A single phenylalanine stands among a run of alanines on one helix of the target, a putative quinol monooxygenase from Rhodobacterales. Our 89-residue minibinder starts out lying against this helix and the neighboring loops. All the structures here are computed, and every shift in binding is a prediction, with no measurement behind it.

Target sequence: MADPTVRIEGRLICRDRAQADRIAEFLVEHVRLTRAESACLSFEVTRDPADALVFVVSETFVDAAGFAAHKARMVGTVWAEISEGATRDYVVTGLAPADG

Starting binder: SKRRRRLRRLKKAGKRIIKLLKEVSKKDQKSKRVRRIKEILLLILKMILIQYLAGKKGIKYDENSDGYLSVEELEAAANSAAEYVKKAR

The binder's second helix covers target Ala65, Ala69 and Ala72, a connecting loop meets target Lys71 and Arg88, and the third helix faces target Asp63 and Leu95. Each variant edits the binder and is compared with the current lead, initially the starting design.

## Variant 1

Q: Is binding lost with Leu69Phe and Ala77Lys?

A: Yes, predicted binding falls sharply. The binder's loop residue Leu69 nestles against target Phe67, Ala68 and Lys71, while its Ala77 grazes the target's alanines. The variant cannot be placed on the target with confidence, so crowding by the larger side chains is only a guess.

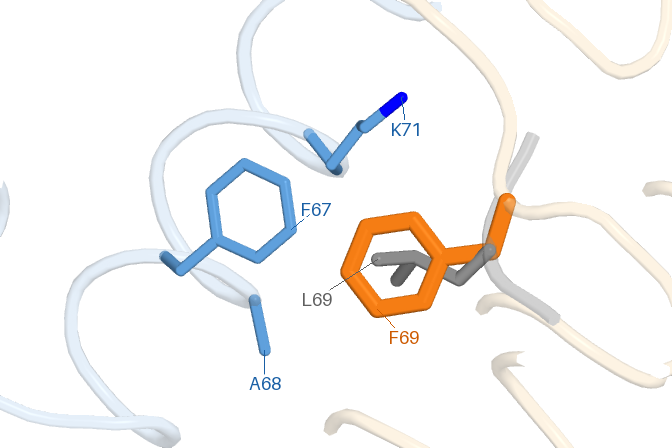
Leu69Phe beside target Phe67, Ala68 and Lys71, with the old side chain gray, the new one orange and target residues blue. Here and below, any dashes link polar atoms that lie close in one sampled model; a bond that most other predictions lack is treated as absent in the text.

## Variant 2

Q: Would Glu73Asp with Glu75Leu count as affinity maturation?

A: No, computed affinity erodes badly. In the third helix, binder Glu73 lies against target Phe67 and Leu95, whereas the shorter aspartate only brushes Leu95. Binder Ala76 loses that leucine too. Position 75 has no lasting contact either way, so lost reach at 73 is the likelier cause.

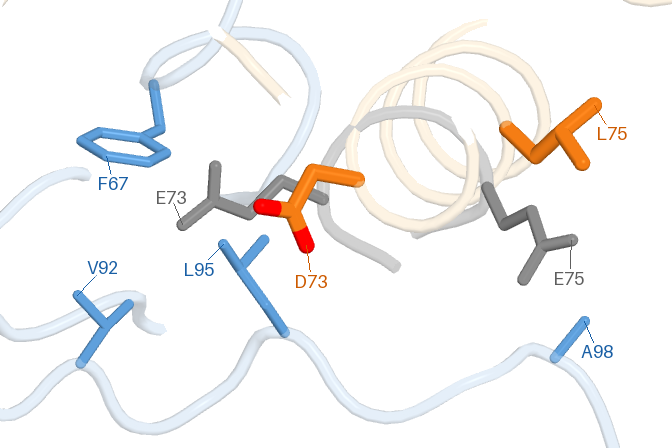
Glu73Asp and Glu75Leu, with target Phe67, Val92, Leu95 and Ala98.

## Variant 3

Q: Do Asp66Gln and Tyr84Arg weaken or strengthen binding?

A: They strengthen it in the prediction, and this variant becomes the current lead. In the third helix, arginine replaces tyrosine's hydrogen bond to target Asp63 with a salt bridge. In the loop, glutamine still lies against target Met74, Trp79 and Arg88, trading aspartate's salt bridge to Arg88 for a hydrogen bond. Binder Glu73 also pairs with target Lys71. The new charge pairs plausibly help, though neither edit is tested alone.

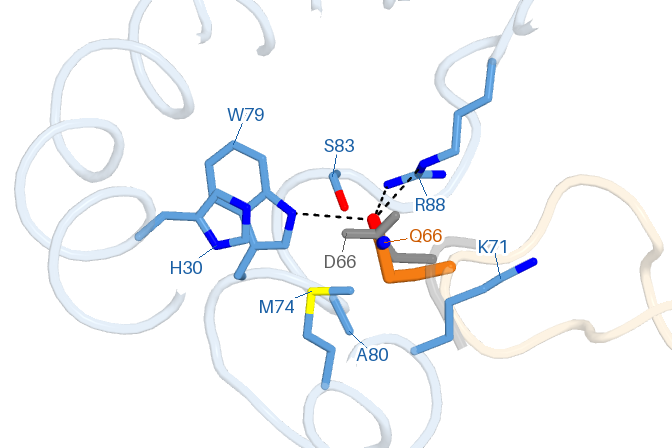
Asp66Gln among target Lys71, Met74, Trp79 and Arg88.

## Variant 4

Q: Would I regret ordering Leu43Asn with Ile44Phe?

A: Probably, as modelled binding gets worse. In the second helix, binder Leu43 covers target Ala69 and Ala72, but asparagine scarcely reaches Ala72. Phenylalanine at 44 spreads from target Ala65 onto Ala68 and Ala69. Alanine methyl groups suit a nonpolar partner, so losing the leucine may outweigh that wider contact.

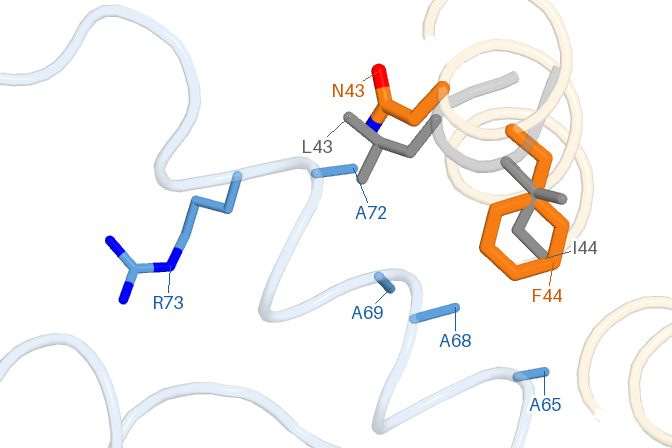
Leu43Asn and Ile44Phe over target Ala65, Ala68, Ala69 and Ala72.

## Variant 5

Q: Is binding lost with Asn64Glu and Leu69Val?

A: No, it is predicted to be preserved. Glutamate gives up the hydrogen bonds from the binder's loop to target Ala86 and Arg88, and valine keeps target Lys71 but releases Ala68. Elsewhere, binder Lys46 bonds to the backbone of target Ala72, perhaps compensating. The current lead stays.

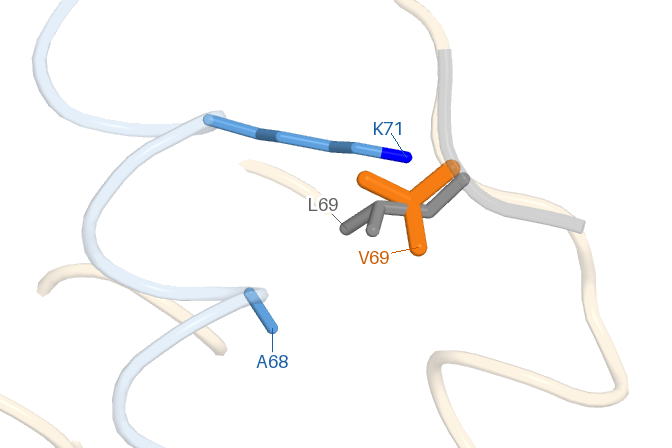
Leu69Val beside target Ala68 and Lys71.

## Variant 6

Q: Would Arg36His with Tyr68Leu mature affinity?

A: No, expected affinity stays flat. Histidine rests on target Ser38 as arginine does. Leucine loses the backbone hydrogen bond from binder Tyr68 to target Lys71, and binder Gln66 leaves target Met74 and Arg88. New contacts along the second helix may offset these losses in the loop.

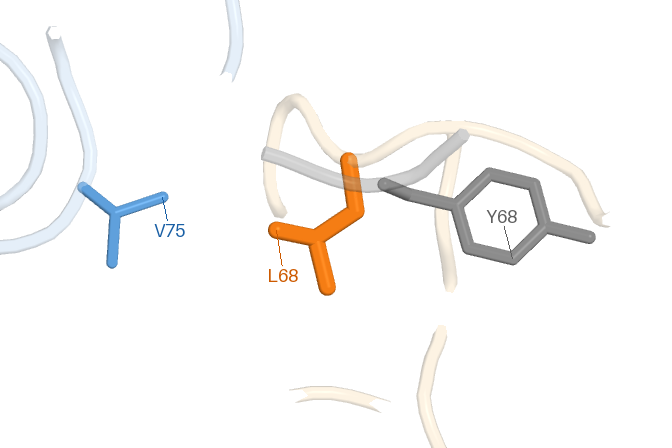
Tyr68Leu near target Val75.

## Variant 7

Q: Do Ala76Ser and Ala81Leu weaken or strengthen binding?

A: Neither; the prediction is steady. In the third helix, serine's hydroxyl adds a hydrogen bond to the backbone of target Leu95, and leucine settles onto target Ala65. However, binder Leu43 and Ile44 slip off target Ala69 and Ala65, respectively, so gains and losses may cancel.

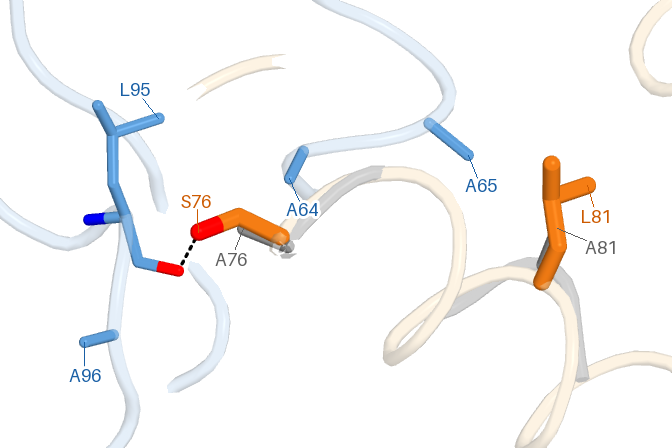
Ala76Ser and Ala81Leu, with target Ala64, Ala65, Leu95 and Ala96.

## Variant 8

Q: Would I regret ordering Gln66Glu with Ser80Thr?

A: Not really, since computed binding is about the same. Glutamate restores a salt bridge to target Arg88, while the one between binder Glu73 and target Lys71 disappears, possibly an even trade. Threonine, like serine, sits against target Asp63 and bonds to the backbone of Ala65.

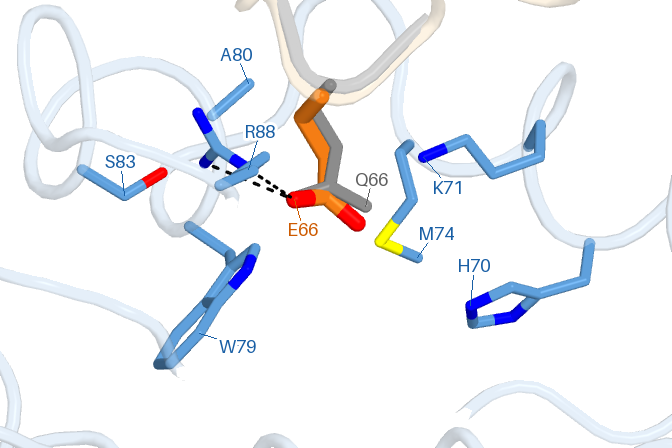
Gln66Glu among target Lys71, Met74, Trp79, Ala80 and Arg88.

## Variant 9

Q: Is binding lost with Ile44Asn and Arg84Ile?

A: No, it holds in the model. Isoleucine at 84 cannot form the salt bridge to target Asp63, but asparagine at 44 stays against target Ala65 and adds a hydrogen bond to its backbone. The bridge is apparently dispensable here, perhaps because of that bond and other new contacts from the second helix.

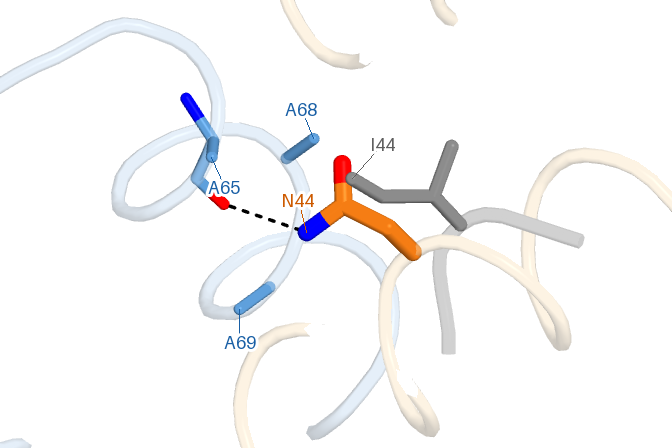
Ile44Asn over target Ala65, Ala68 and Ala69.

## Variant 10

Q: Would Leu69Ile with Arg84Lys be an affinity-maturing change?

A: No, predicted affinity erodes. Lysine keeps the salt bridge to target Asp63, while isoleucine retains target Ala68 but loses Lys71. That lost contact could matter, as could lysine's more limited hydrogen bonding compared with arginine, and this pair cannot separate the two.

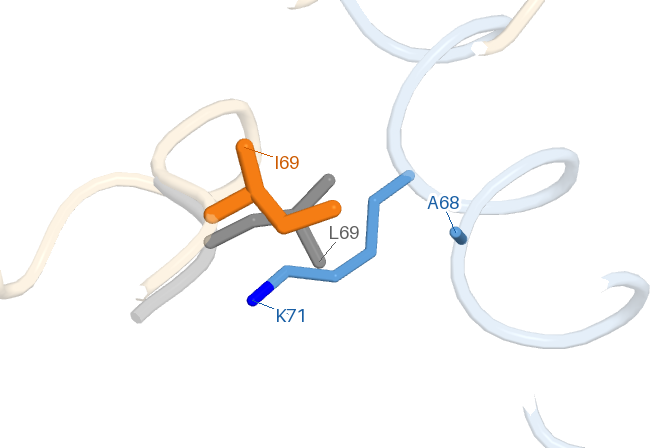
Leu69Ile beside target Ala68 and Lys71.

## Variant 11

Q: Do Glu73Met and Arg84Met weaken or strengthen binding?

A: They weaken it greatly in the calculation. Methionine at 73 lies against target Val92 and Leu95, abandoning Phe67 and the salt bridge to Lys71. Methionine at 84 hardly meets target Asp63. Removing both charge pairs without any polar replacement is a plausible cause.

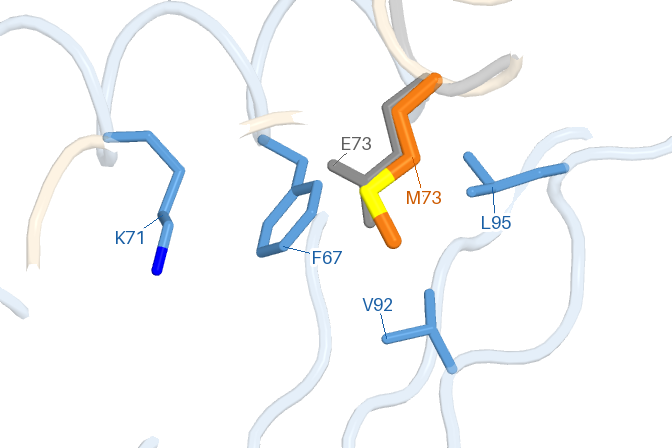
Glu73Met with target Phe67, Lys71, Val92 and Leu95.

## Variant 12

Q: Would I regret ordering Ser80Asn with Arg84Ile?

A: Probably, because binding is expected to drop. Asparagine keeps serine's hydrogen bond to the backbone of target Ala65, while isoleucine again forfeits the bridge to target Asp63. Unlike in variant 9, no new hydrogen bond appears, which may explain the difference.

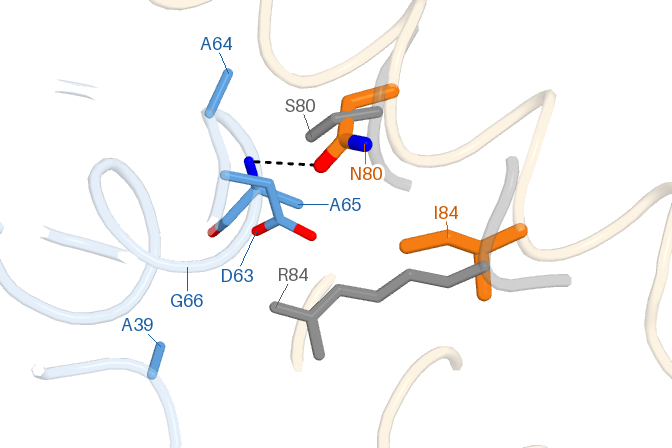
Ser80Asn and Arg84Ile around target Asp63, Ala64 and Ala65.

## Variant 13

Q: Is binding lost with Tyr68Glu and Arg84Leu?

A: Yes, modelled binding declines. Glutamate preserves the loop's backbone hydrogen bond to target Lys71, but leucine only skims target Asp63 and Ala65. Binder Ser80 picks up a hydrogen bond to Asp63, seemingly too little to offset the lost salt bridge or any cost of the added negative charge.

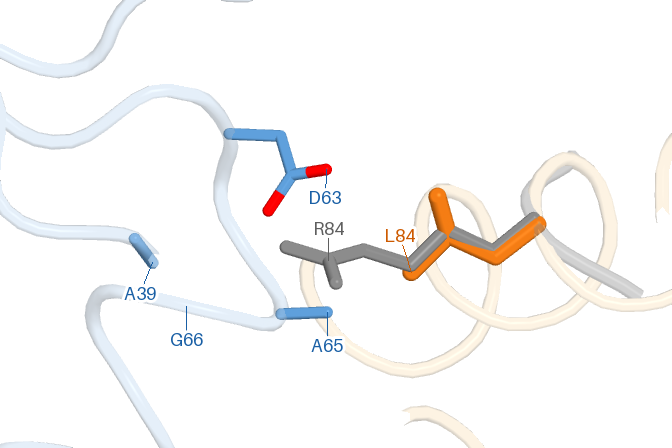
Arg84Leu near target Asp63 and Ala65.

## Variant 14

Q: Would Leu69Trp with Ala76Val count as affinity maturation?

A: No, computed affinity falls. Tryptophan extends leucine's contacts to target Ala72, but the binder's loop loses backbone hydrogen bonds to target Lys71 and Arg88. Valine touches target Leu95 more loosely than alanine does. As in variant 1, a ring at 69 may be too bulky for the loop to sit well.

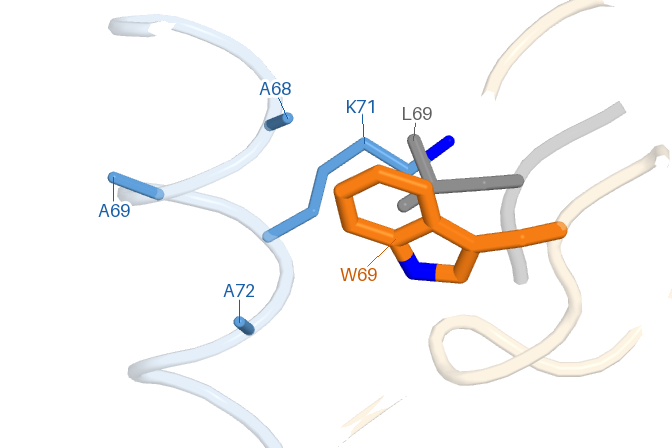
Leu69Trp against target Ala68, Lys71 and Ala72.

## Variant 15

Q: Do Ile44Tyr and Arg84Tyr weaken or strengthen binding?

A: They weaken predicted binding considerably. Tyrosine at 44 bonds to the backbone of target Ala65 and reaches Ala68, while binder Ser80 loses its own bond to that backbone. At 84, the salt bridge to target Asp63 reverts to a hydrogen bond. These modest shifts do not fully explain so large a drop.

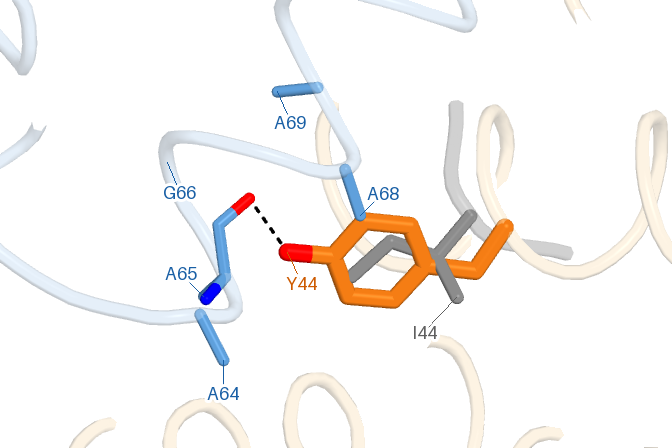
Ile44Tyr over target Ala65, Ala68 and Ala69.

## Variant 16

Q: Would I regret ordering Arg36Trp with Leu43Ser?

A: Probably; binding comes out worse in the model. Tryptophan stays on target Ser38 and adds a hydrogen bond, but the small serine no longer reaches target Ala72, and binder Ile40 leaves target Ala69. Together with variant 4, this suggests that the alanine patch prefers a sizeable nonpolar side chain at 43.

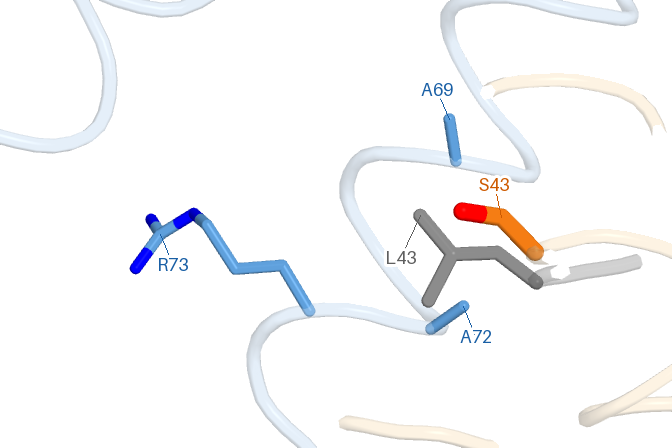
Leu43Ser facing target Ala69, Ala72 and Arg73.

## Variant 17

Q: Is binding lost with Glu73Gln and Ala76Gln?

A: No, a gain is predicted, and this variant becomes the current lead. Binder Gln73 gives up target Phe67 and the bridge to Lys71, lying instead along the target's tail from Leu95 to Ala98 and bonding to the backbone of Ala96. Binder Gln76 keeps target Leu95, adds Ala64, and bonds to the backbone of Gly94 and Ala96. Binder Ser70 also bonds to the backbone of target Pro97.

Glutamine has both reach and an amide that can donate and accept hydrogen bonds, which suits exposed backbone. This network likely outweighs the bonds that the binder's loop loses to target Arg88, though the credit belongs to the pair.

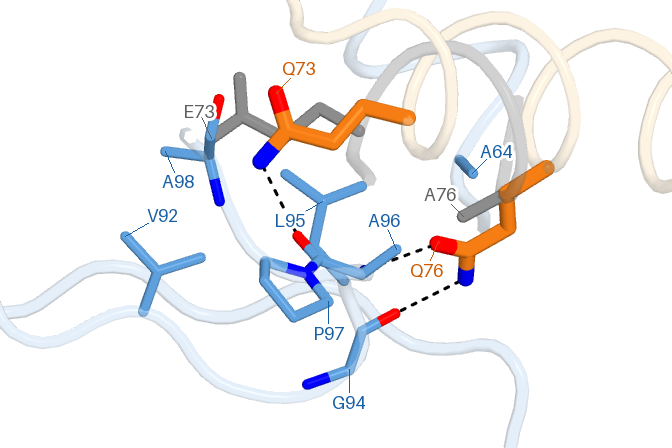
Glu73Gln and Ala76Gln along target Gly94, Leu95, Ala96, Pro97 and Ala98.

## Variant 18

Q: Would Tyr68Gln with Ser80Pro mature affinity?

A: No, expected affinity erodes. Position 68 is marginal before and after, and proline touches target Asp63 and Ala65 as serine does. Proline lacks a backbone NH and may distort the third helix, which would fit binder Gln73 losing target Pro97.

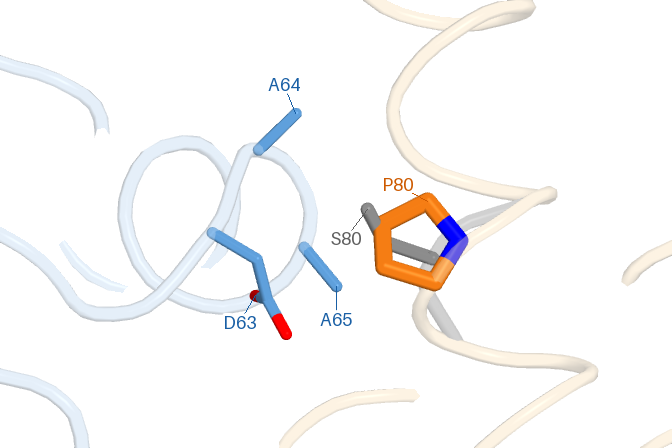
Ser80Pro beside target Asp63, Ala64 and Ala65.

## Variant 19

Q: Do Met47Tyr and Gln66Glu weaken or strengthen binding?

A: Neither; computed binding is steady, so the current lead stays. Glutamate regains target Met74 and Trp79 and forms a salt bridge to Arg88, while tyrosine extends methionine's contact from target Ala72 to Val75. Binder Leu43 and Lys46 both lose Ala72, perhaps cancelling the gains.

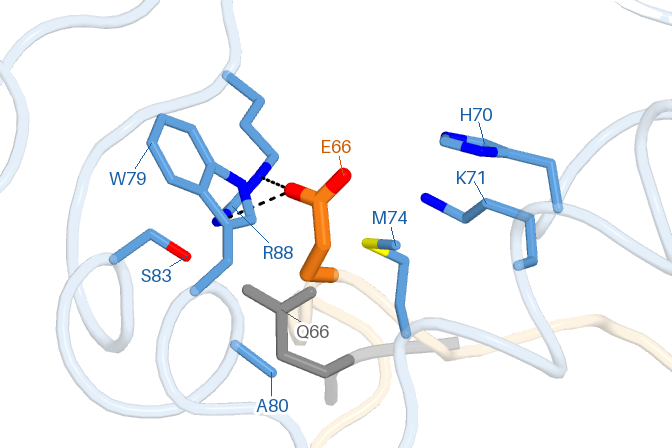
Gln66Glu with target Met74, Trp79, Ala80 and Arg88.

## What the target asks of a binder

The best design is variant 17, carrying Asp66Gln, Tyr84Arg, Glu73Gln and Ala76Gln. It is predicted to bind far better than the starting design, with a confidently modelled interface.

Final binder: SKRRRRLRRLKKAGKRIIKLLKEVSKKDQKSKRVRRIKEILLLILKMILIQYLAGKKGIKYDENSQGYLSVEQLEQAANSAAERVKKAR

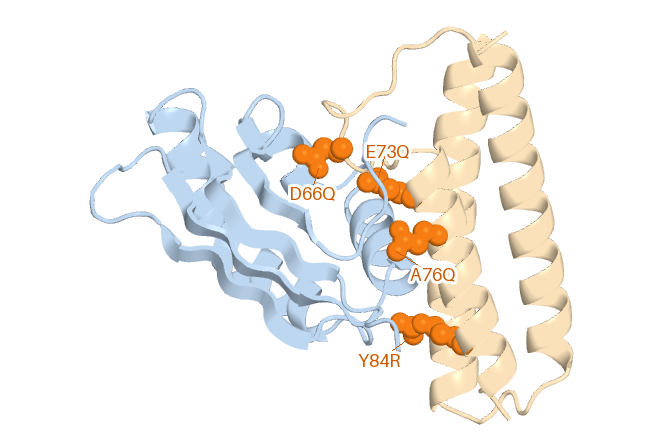
The final complex, with the target pale blue, the binder pale orange and side chains that differ from the start as orange spheres.

Because the edits come in pairs, preferences at single positions remain inferences. The predictions favor glutamines at binder positions 73 and 76, hydrogen-bonding to the backbone of the target's tail. They favor arginine at 84 opposite target Asp63, although one variant does as well without it. Over the target's alanines, they favor nonpolar cover from binder Ile40, Leu43, Ile44 and Met47, with asparagine tolerated at 44. Leucine or valine suits binder position 69, and serine or threonine suits 80. Glutamine and glutamate fare alike at 66, so a salt bridge to target Arg88 looks optional.

The predictions argue against aromatic rings at binder positions 44 and 69, small polar residues at 43, aspartate or methionine at 73, and proline at 80. On this target they favor moderate nonpolar side chains over the alanines, flanked by polar ones long enough to reach Asp63 and the backbone of the tail.